# Editing a minibinder against the Campylobacter ferric uptake regulation protein

The target is the ferric uptake regulation protein from Campylobacter.

Target sequence: MGNEAVFNNFLNIILSKKAKNSIPRKEILKILFYNKHISINEIQKIYKNTHKKQVSISTIYNTLNLLKKYNLLTIIKSKNSTKYEMNIHLNHDHLICKKCGKIIEFKDEVLQNLQKGISKKYDFIIQGHILSLEGICDKCKK

Starting binder: DDPDEVPVDPQGVGRFLSALVRALPPPFVITLQFLLRDPKGEAEVIIRLERDEDGRLRLTVPPDVPPGMPDVRRFVRELADLAREVARQ

Predicted structure:
Amino acid sequence: MGNEAVFNNFLNIILSKKAKNSIPRKEILKILFYNKHISINEIQKIYKNTHKKQVSISTIYNTLNLLKKYNLLTIIKSKNSTKYEMNIHLNHDHLICKKCGKIIEFKDEVLQNLQKGISKKYDFIIQGHILSLEGICDKCKK
Amino acid sequence: DDPDEVPVDPQGVGRFLSALVRALPPPFVITLQFLLRDPKGEAEVIIRLERDEDGRLRLTVPPDVPPGMPDVRRFVRELADLAREVARQ
Repeated sequence: MGNEAVFNNFLNIILSKKAKNSIPRKEILKILFYNKHISINEIQKIYKNTHKKQVSISTIYNTLNLLKKYNLLTIIKSKNSTKYEMNIHLNHDHLICKKCGKIIEFKDEVLQNLQKGISKKYDFIIQGHILSLEGICDKCKK
Repeated sequence: DDPDEVPVDPQGVGRFLSALVRALPPPFVITLQFLLRDPKGEAEVIIRLERDEDGRLRLTVPPDVPPGMPDVRRFVRELADLAREVARQ
């Protein structure tokens, strides 16, 4: 199933349950679906480039809260920024350059296995984890 | 024994964090975030370990956990204690 079909299935599920959808909300969801590790400002920039209109920060946050309600939002917090992505795959780990902001995704199976054992030991569910490692990439070291 | 079969508990997370702290060249920031859920609610747990260029290590521990989630609160307390032990290395 292609990414467009996956997005359309997701959109149909989310929007049909709410009955209310605006063109800005649908477009913000599309931006989040096709762009990983994206900030509020980047969402606004892409939206403006596509629609020649600025979208409000509150509309963006309302859309992010919708995704969060359905456990479909990954929030990647670093010291100097907050990035967002639509969480179609759980347990994403990130290497972040503190100077240029370059983000590299990886998977660490040790942390995933530890997470499973924690869920068995305690009476709660771990939906996933986000590990962010910030350092300086080889390019920024000079 | 198989080293990949380390007991799975908060101490395992502590050993994982200790290994990262020893392996990463300064400066670095490690942010470990868990999203936790039980029938009574949802909690987000964030631990941040930061080592500056001078080699000083700083720890930010998780904030309050909602009342009524005692197993989550116990996990958070144990994890914070292990992170403090890692920060003292």

Every structure here, and every verdict on whether an edit strengthens, weakens or maintains binding, is computed rather than measured.

## Candidate 1: V8L, P26S and P39D

Problem: Do V8L, P26S and P39D make the starting design a better binder?

Solution: No, it is predicted to be about the same. All three edits lie in binder loops, where replacing prolines generally frees the backbone. Neither version can be placed reliably on the target, so contacts offer no explanation. The starting design remains the baseline, the best design so far, on which the next candidate is built.

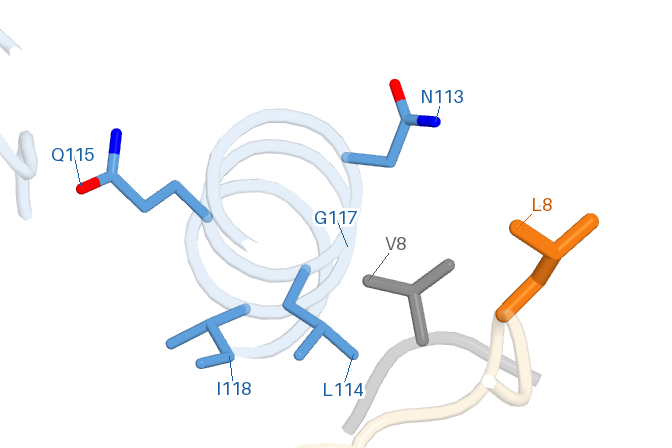
Binder edit V8L is shown with target N113, L114, Q115, G117 and I118, with the old side chain gray, the new one orange and target residues blue. Dashes in these pictures mark polar contacts in a single prediction; the description keeps to bonds found in a majority of the models.

## Candidate 2: D38S, F75L and E78H

Problem: Evaluate the effect of D38S, F75L and E78H on affinity for the target.

Solution: Predicted affinity decreases. The binder gives up an acidic side chain in strand 1, and both a phenyl ring and an acidic side chain in helix 2. With no trustworthy pose, the loss cannot be traced to any one edit. The baseline stays.

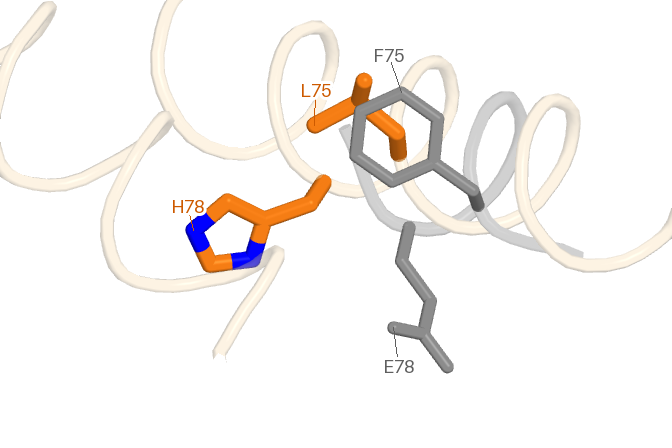
Binder edits F75L and E78H are shown, with no target residue near enough to draw.

## Candidate 3: D71N and F75I

Problem: Assume D71N and F75I are introduced. Is binding predicted to drop?

Solution: Yes, it is predicted to drop. In binder helix 2, D71N removes a negative charge and F75I trades a flat ring for a smaller, branched side chain. The binding geometry is still too uncertain to say why this hurts. Neither edit is kept.

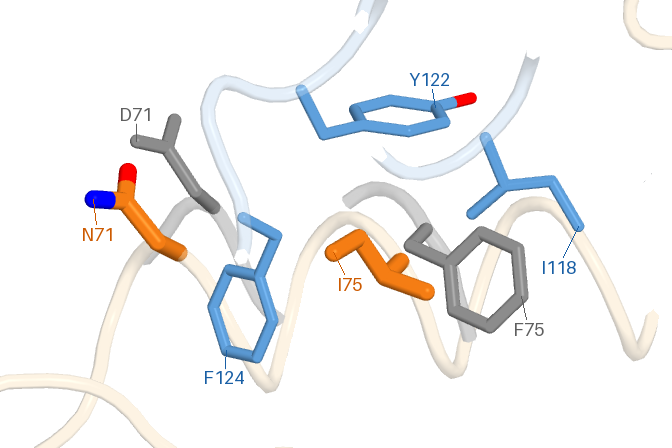
Binder edits F75I and D71N are shown with target I118, Y122 and F124.

## Candidate 4: T31V

Problem: Does T31V make this a better binder?

Solution: No, it is predicted to be a worse one. Valine preserves threonine's branched shape in binder strand 1 but replaces its hydroxyl with a methyl group. That suggests the hydroxyl is useful, though there is no reliable pose to reveal how. The binder keeps T31.

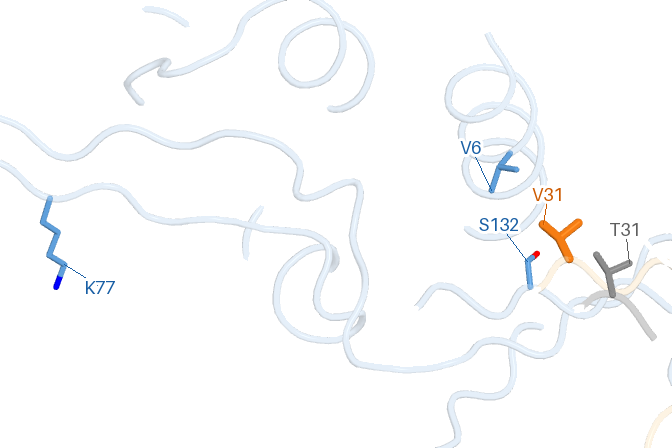
Binder edit T31V is shown with target V6, K77 and S132.

## Candidate 5: D71T, R74L and F75Y

Problem: Evaluate how D71T, R74L and F75Y affect affinity.

Solution: Computed affinity decreases. Binder helix 2 loses two charged side chains, and its aromatic ring gains a hydroxyl. Neither design docks convincingly, leaving the cause unresolved. The edits are discarded.

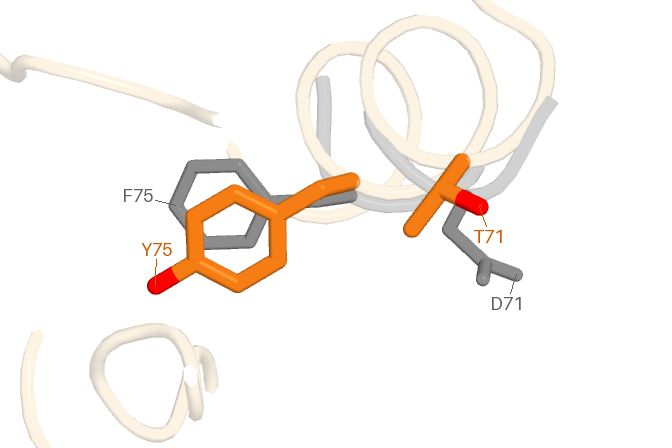
Binder edits D71T and F75Y are shown, with no target residue within drawing range.

## Candidate 6: I46L

Problem: Suppose I46L is introduced. Is binding expected to fall?

Solution: No, it is expected to stay about level. The edit changes the branching of a hydrophobic side chain in binder strand 2 without changing its size. The baseline has no dependable pose for comparison, and binder L46 only grazes target K77, which plausibly adds little. The baseline is unchanged.

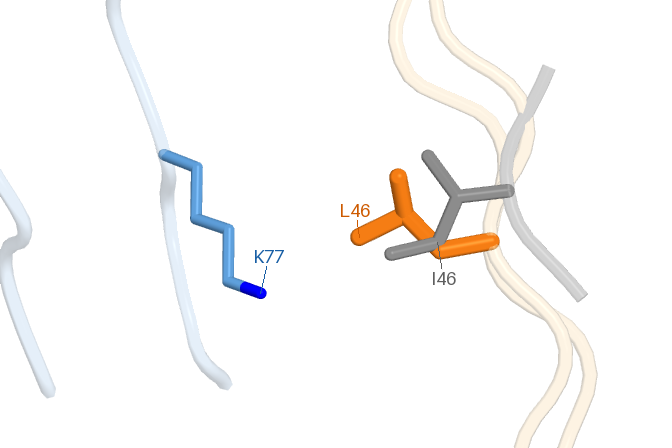
Binder edit I46L is shown with target K77.

## Candidate 7: E42G

Problem: Does E42G improve the binder?

Solution: Yes, it is predicted to. Binder G42, in strand 2, has no consistent contact with the target, so direct interactions do not explain the gain. Removing a negative charge or loosening the backbone may help indirectly. This candidate becomes the baseline.

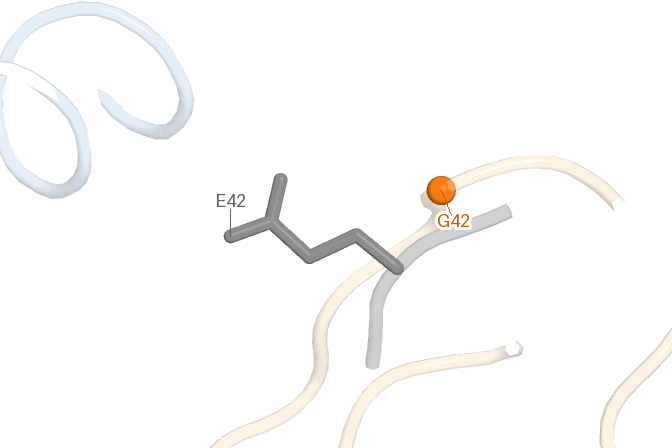
Binder edit E42G is shown, with no target residue close enough to include.

## Candidate 8: Q33R, L35A and R74E

Problem: Evaluate the effect of Q33R, L35A and R74E on affinity.

Solution: Predicted affinity decreases sharply. In the baseline, binder strand 1 pairs with a target strand through backbone hydrogen bonds, from binder Q33 to target I130 and from binder L35 to target Q127 and G128. Binder Q33 also hydrogen-bonds to the target's N87 and N71 backbone, while binder L35 rests against target F10, L90 and Q127. In helix 2, binder R74 lies against target Y122, near the similarly charged target K121.

The candidate has no reliable pose. Although R74E might relieve charge repulsion, a bulky charge at binder position 33 or lost packing at 35 could outweigh that. The effects cannot be separated, and none of the edits is kept.

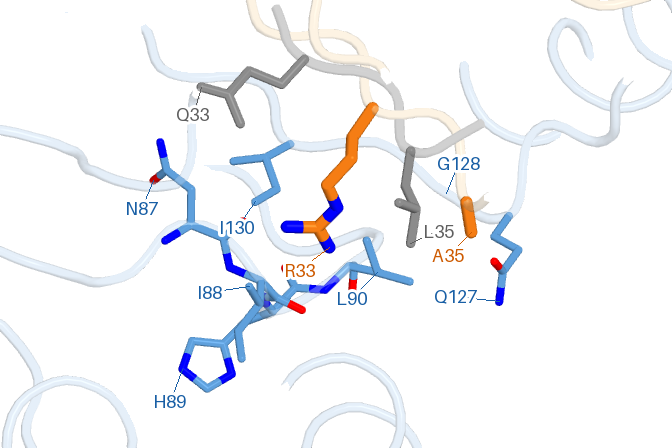
Binder edits Q33R and L35A are shown with target residues including N87, L90, Q127, G128 and I130.

## Candidate 9: L24M, R48L and F75L

Problem: Assume L24M, R48L and F75L are introduced. Is binding predicted to drop?

Solution: Yes, it is predicted to drop steeply. Before the edits, binder loop residue L24 touches target L133. Binder R48, in strand 2, packs against target N71 and hydrogen-bonds to the backbone of target L73, while binder F75 sits against target I118, Y122 and F124. Afterward, the binder's placement becomes uncertain. Losing the arginine's hydrogen bond or the aromatic packing could contribute, but no edit is isolated. The baseline stands.

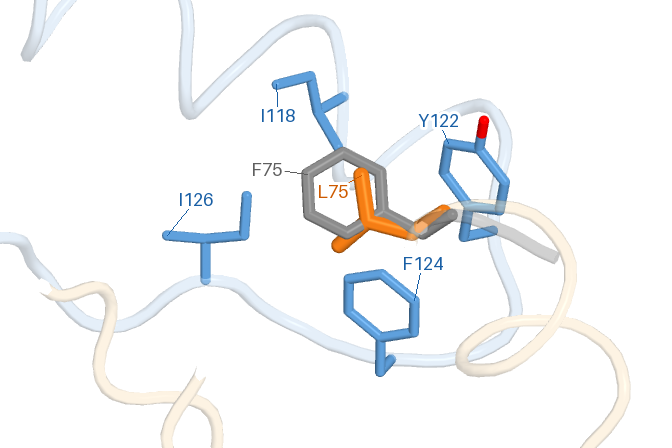
Binder edit F75L is shown with target I118, Y122, F124 and I126.

## Candidate 10: V8D and F16Y

Problem: Do V8D and F16Y make this a better binder?

Solution: Yes, they are predicted to. In helix 1, binder Y16 retains phenylalanine's packing against target D108, V110, L111 and L114 and adds a hydrogen bond to D108. Tyrosine seems well suited to a hydrophobic patch with an acidic edge, offering a ring to one and a hydroxyl to the other.

The loop edit V8D gives up contact with target G117, and binder F34 loses contact with target Q115. The new hydrogen bond is a plausible source of the gain, though V8D may contribute. Both edits enter the baseline.

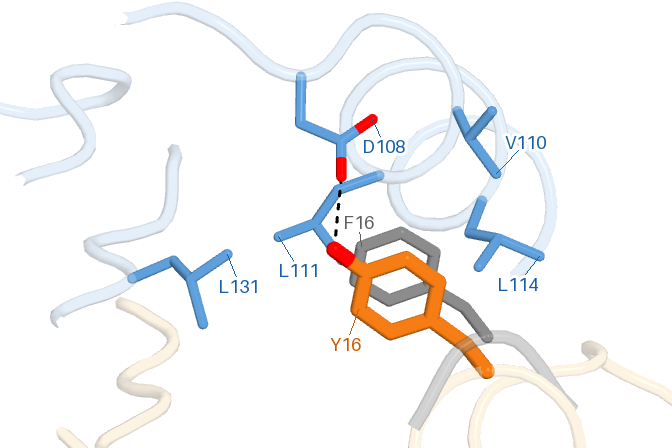
Binder edit F16Y is shown with target D108, V110, L111, L114 and L131.

## Candidate 11: D1S, V29T and L35F

Problem: Evaluate how D1S, V29T and L35F change affinity.

Solution: Modelled affinity increases. In strand 1, binder T29 keeps valine's backbone pairing with target E134 and replaces packing against it with a further hydrogen bond, a sensible match of hydroxyl and acid. Binder F35 keeps the backbone bonds to target Q127 and G128 and the packing against L90, while trading side-chain contact with target F10 and Q127 for I130. Binder position 1 makes no lasting contact in either form.

Elsewhere, binder V13 and L32 gain contact with target L114 and H129, respectively. Binder Q33 loses its hydrogen bond to target N87, and binder E44 and I46 leave target F10. Credit belongs to the edits as a group, and all are carried forward.

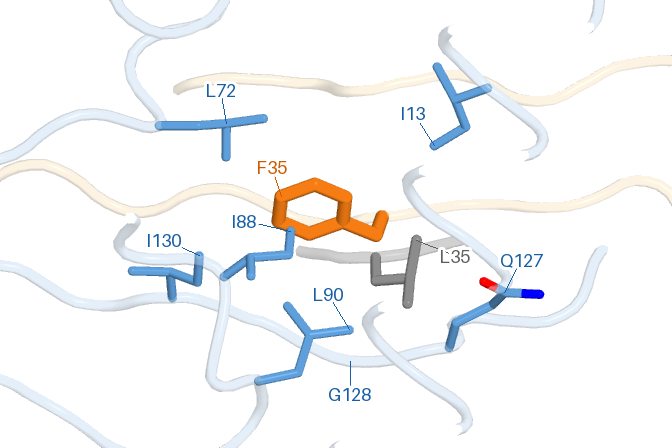
Binder edit L35F is shown with target residues including L90, Q127, G128 and I130.

## Candidate 12: F75L

Problem: Assume F75L is introduced alone. Is binding predicted to weaken?

Solution: Yes, it is predicted to weaken. From helix 2, binder F75 spans target I118, Y122 and F124, whereas leucine reaches only F124. This partly aromatic patch appears to reward the broad phenyl ring. That fits the earlier losses with leucine, isoleucine and tyrosine here, although those came with other edits and do not show whether tyrosine's ring could serve. The binder keeps F75.

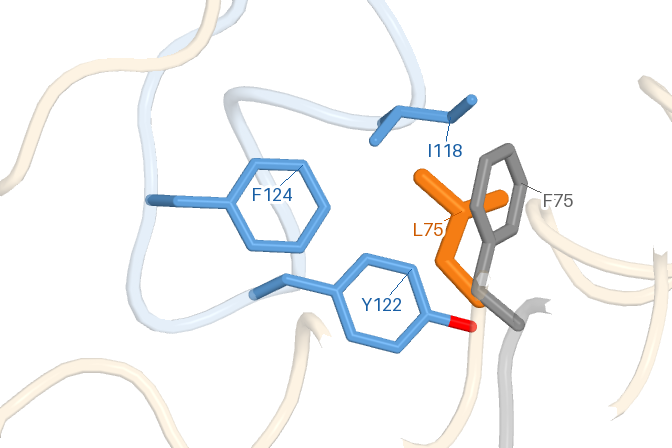
Binder edit F75L is shown with target I118, Y122 and F124.

## Candidate 13: L36Q and R48N

Problem: Do L36Q and R48N make this a better binder?

Solution: No, it is predicted to be a far worse one. In the baseline, binder L36 in strand 1 nestles against target F124 and I126, while binder R48 only brushes target K69, Y70 and N71. The candidate cannot be docked with confidence. A polar amide probably suits the hydrophobic patch poorly, but R48N may matter too, since the other candidate lacking this arginine also fares badly. Both edits are dropped.

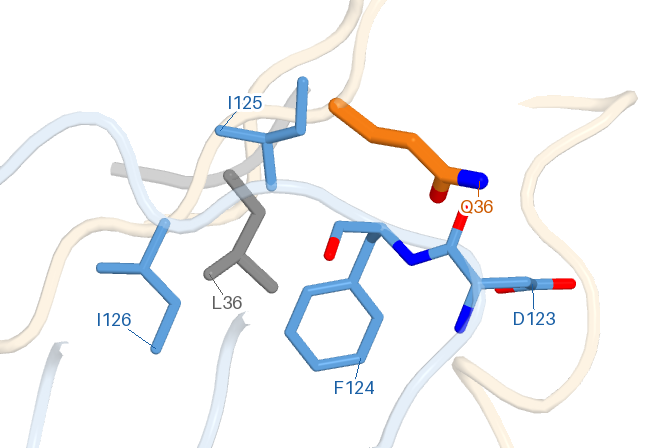
Binder edit L36Q is shown with target D123, F124, I125 and I126.

## Candidate 14: E5A

Problem: Evaluate the effect of E5A on affinity.

Solution: There is no discernible effect on predicted affinity. Neither glutamate nor alanine at this binder loop position holds a steady contact with the target, so the charge appears dispensable. The baseline retains E5.

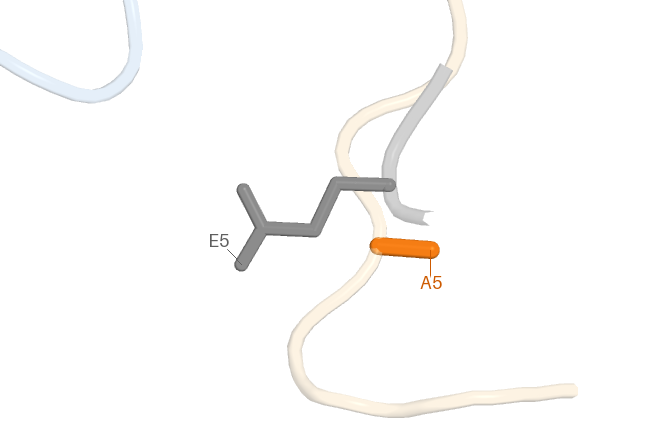
Binder edit E5A is shown, with no target residue near enough to appear.

## Candidate 15: P27Q, L36F and P39F

Problem: Suppose P27Q, L36F and P39F are introduced. Is binding expected to drop?

Solution: Yes, a large drop is expected. In the binder's loops, the backbone hydrogen bond from P27 to target K98 gives way to glancing contact with target K98 and E134. Binder P39 packs against target D123, F124 and I125, whereas F39 merely skims target Q127. Binder F36 still meets target F124 and I126, as leucine does.

Along strand 1, binder R37 loses its backbone pairing with target I125, binder L32 leaves target H129, and binder F35 exchanges target L90 for H129. The prolines may hold the strand's ends in shape, or the larger ring at 36 may displace it. The baseline stays.

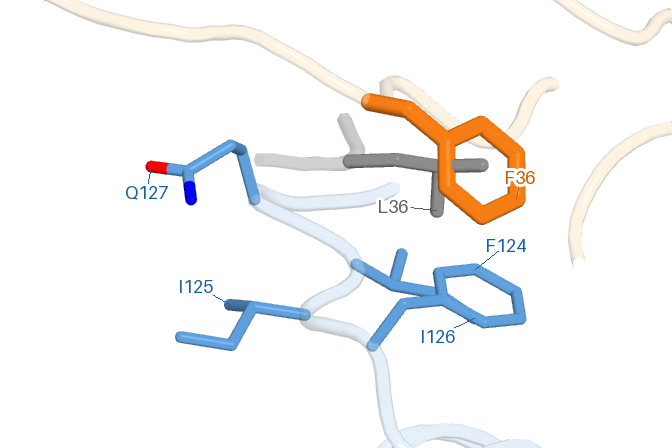
Binder edit L36F is shown with target F124, I125, I126 and Q127.

## Candidate 16: Y16L, P27E and F35M

Problem: Do Y16L, P27E and F35M improve the binder?

Solution: No, they are predicted to make it worse. Binder L16 touches only target L111, losing tyrosine's hydrogen bond to target D108 and its packing against D108 and V110. Binder E27 preserves the backbone bond to target K98. Binder M35 keeps the strand pairing and contact with target L90, but packs against target Q127 instead of I130.

Binder V13, L32 and E44 also lose contact with target L114, H129 and I13, respectively, while binder I46 gains target N71. Losing the tyrosine is a plausible cause, though it is not tested alone. No edit is kept.

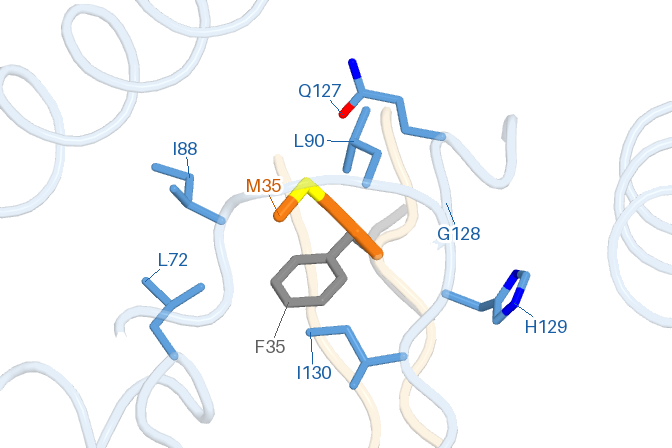
Binder edit F35M is shown with target residues including L90, Q127, G128 and I130.

## Candidate 17: L24M and L59A

Problem: Evaluate the effect of L24M and L59A on affinity.

Solution: Predicted affinity increases. Binder loop residue 24 lies against target L133 as either leucine or methionine, and binder position 59, in strand 3, has no persistent target contact before or after. These contacts do not explain the gain.

The pose shifts, however. Binder Y16 gains target L131, binder P27 gains target I136, and the hydrogen bond to target K98 passes from binder P27 to T29. Binder V13 and F28 lose contact with target L114 and E134, respectively. A flexible methionine and a smaller alanine may together let the binder settle differently. The result also suggests that L24M is not solely responsible for candidate 9's loss. Both edits are kept.

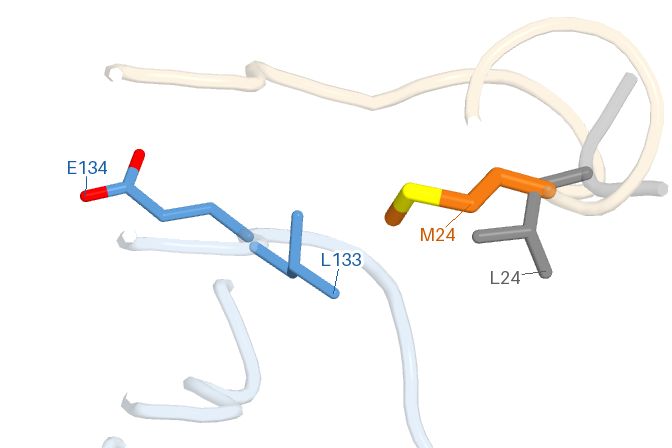
Binder edit L24M is shown with target L133 and E134.

## What this target wants from a binder

Candidate 17 is the best design overall, carrying D1S, V8D, F16Y, L24M, V29T, L35F, E42G and L59A. It is predicted to bind far better than the start, with a confidently modelled interface.

Final binder: SDPDEVPDDPQGVGRYLSALVRAMPPPFTITLQFFLRDPKGGAEVIIRLERDEDGRLRATVPPDVPPGMPDVRRFVRELADLAREVARQ

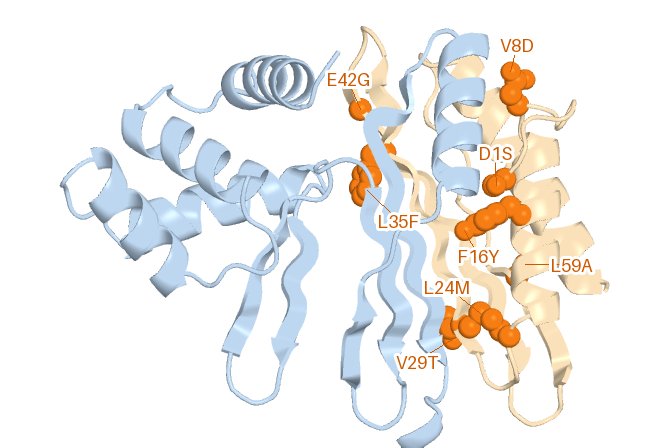
The whole final complex is shown with the target pale blue, the binder pale orange and side chains that differ from the start as orange spheres.

The predictions favor a binder strand that pairs with the target's strand from I125 to E134, using the backbones of binder T29, T31, Q33, F35 and R37. Between these, hydrophobic binder residues I30, L32, F34 and L36 cover target L111, F124, I126, H129, L131 and L133. Threonine is preferred over valine at binder position 31, while threonine at 29 and phenylalanine at 35 are supported as part of a group.

On the binder's helices, the predictions favor aromatic side chains: tyrosine at 16, packing around target L111 and hydrogen-bonding to target D108, and phenylalanine at 75, spanning target I118, Y122 and F124. Hydrophobic binder L20 and M24 cover target L133, and glycine at binder position 42 helps without steady contact.

The clearest change to avoid at the interface is shrinking binder F75. Evidence from combined edits also argues against shrinking binder Y16 or residue 35, making L36 polar or bulkier, putting arginine at 33, replacing R48, or removing the prolines at 27 and 39.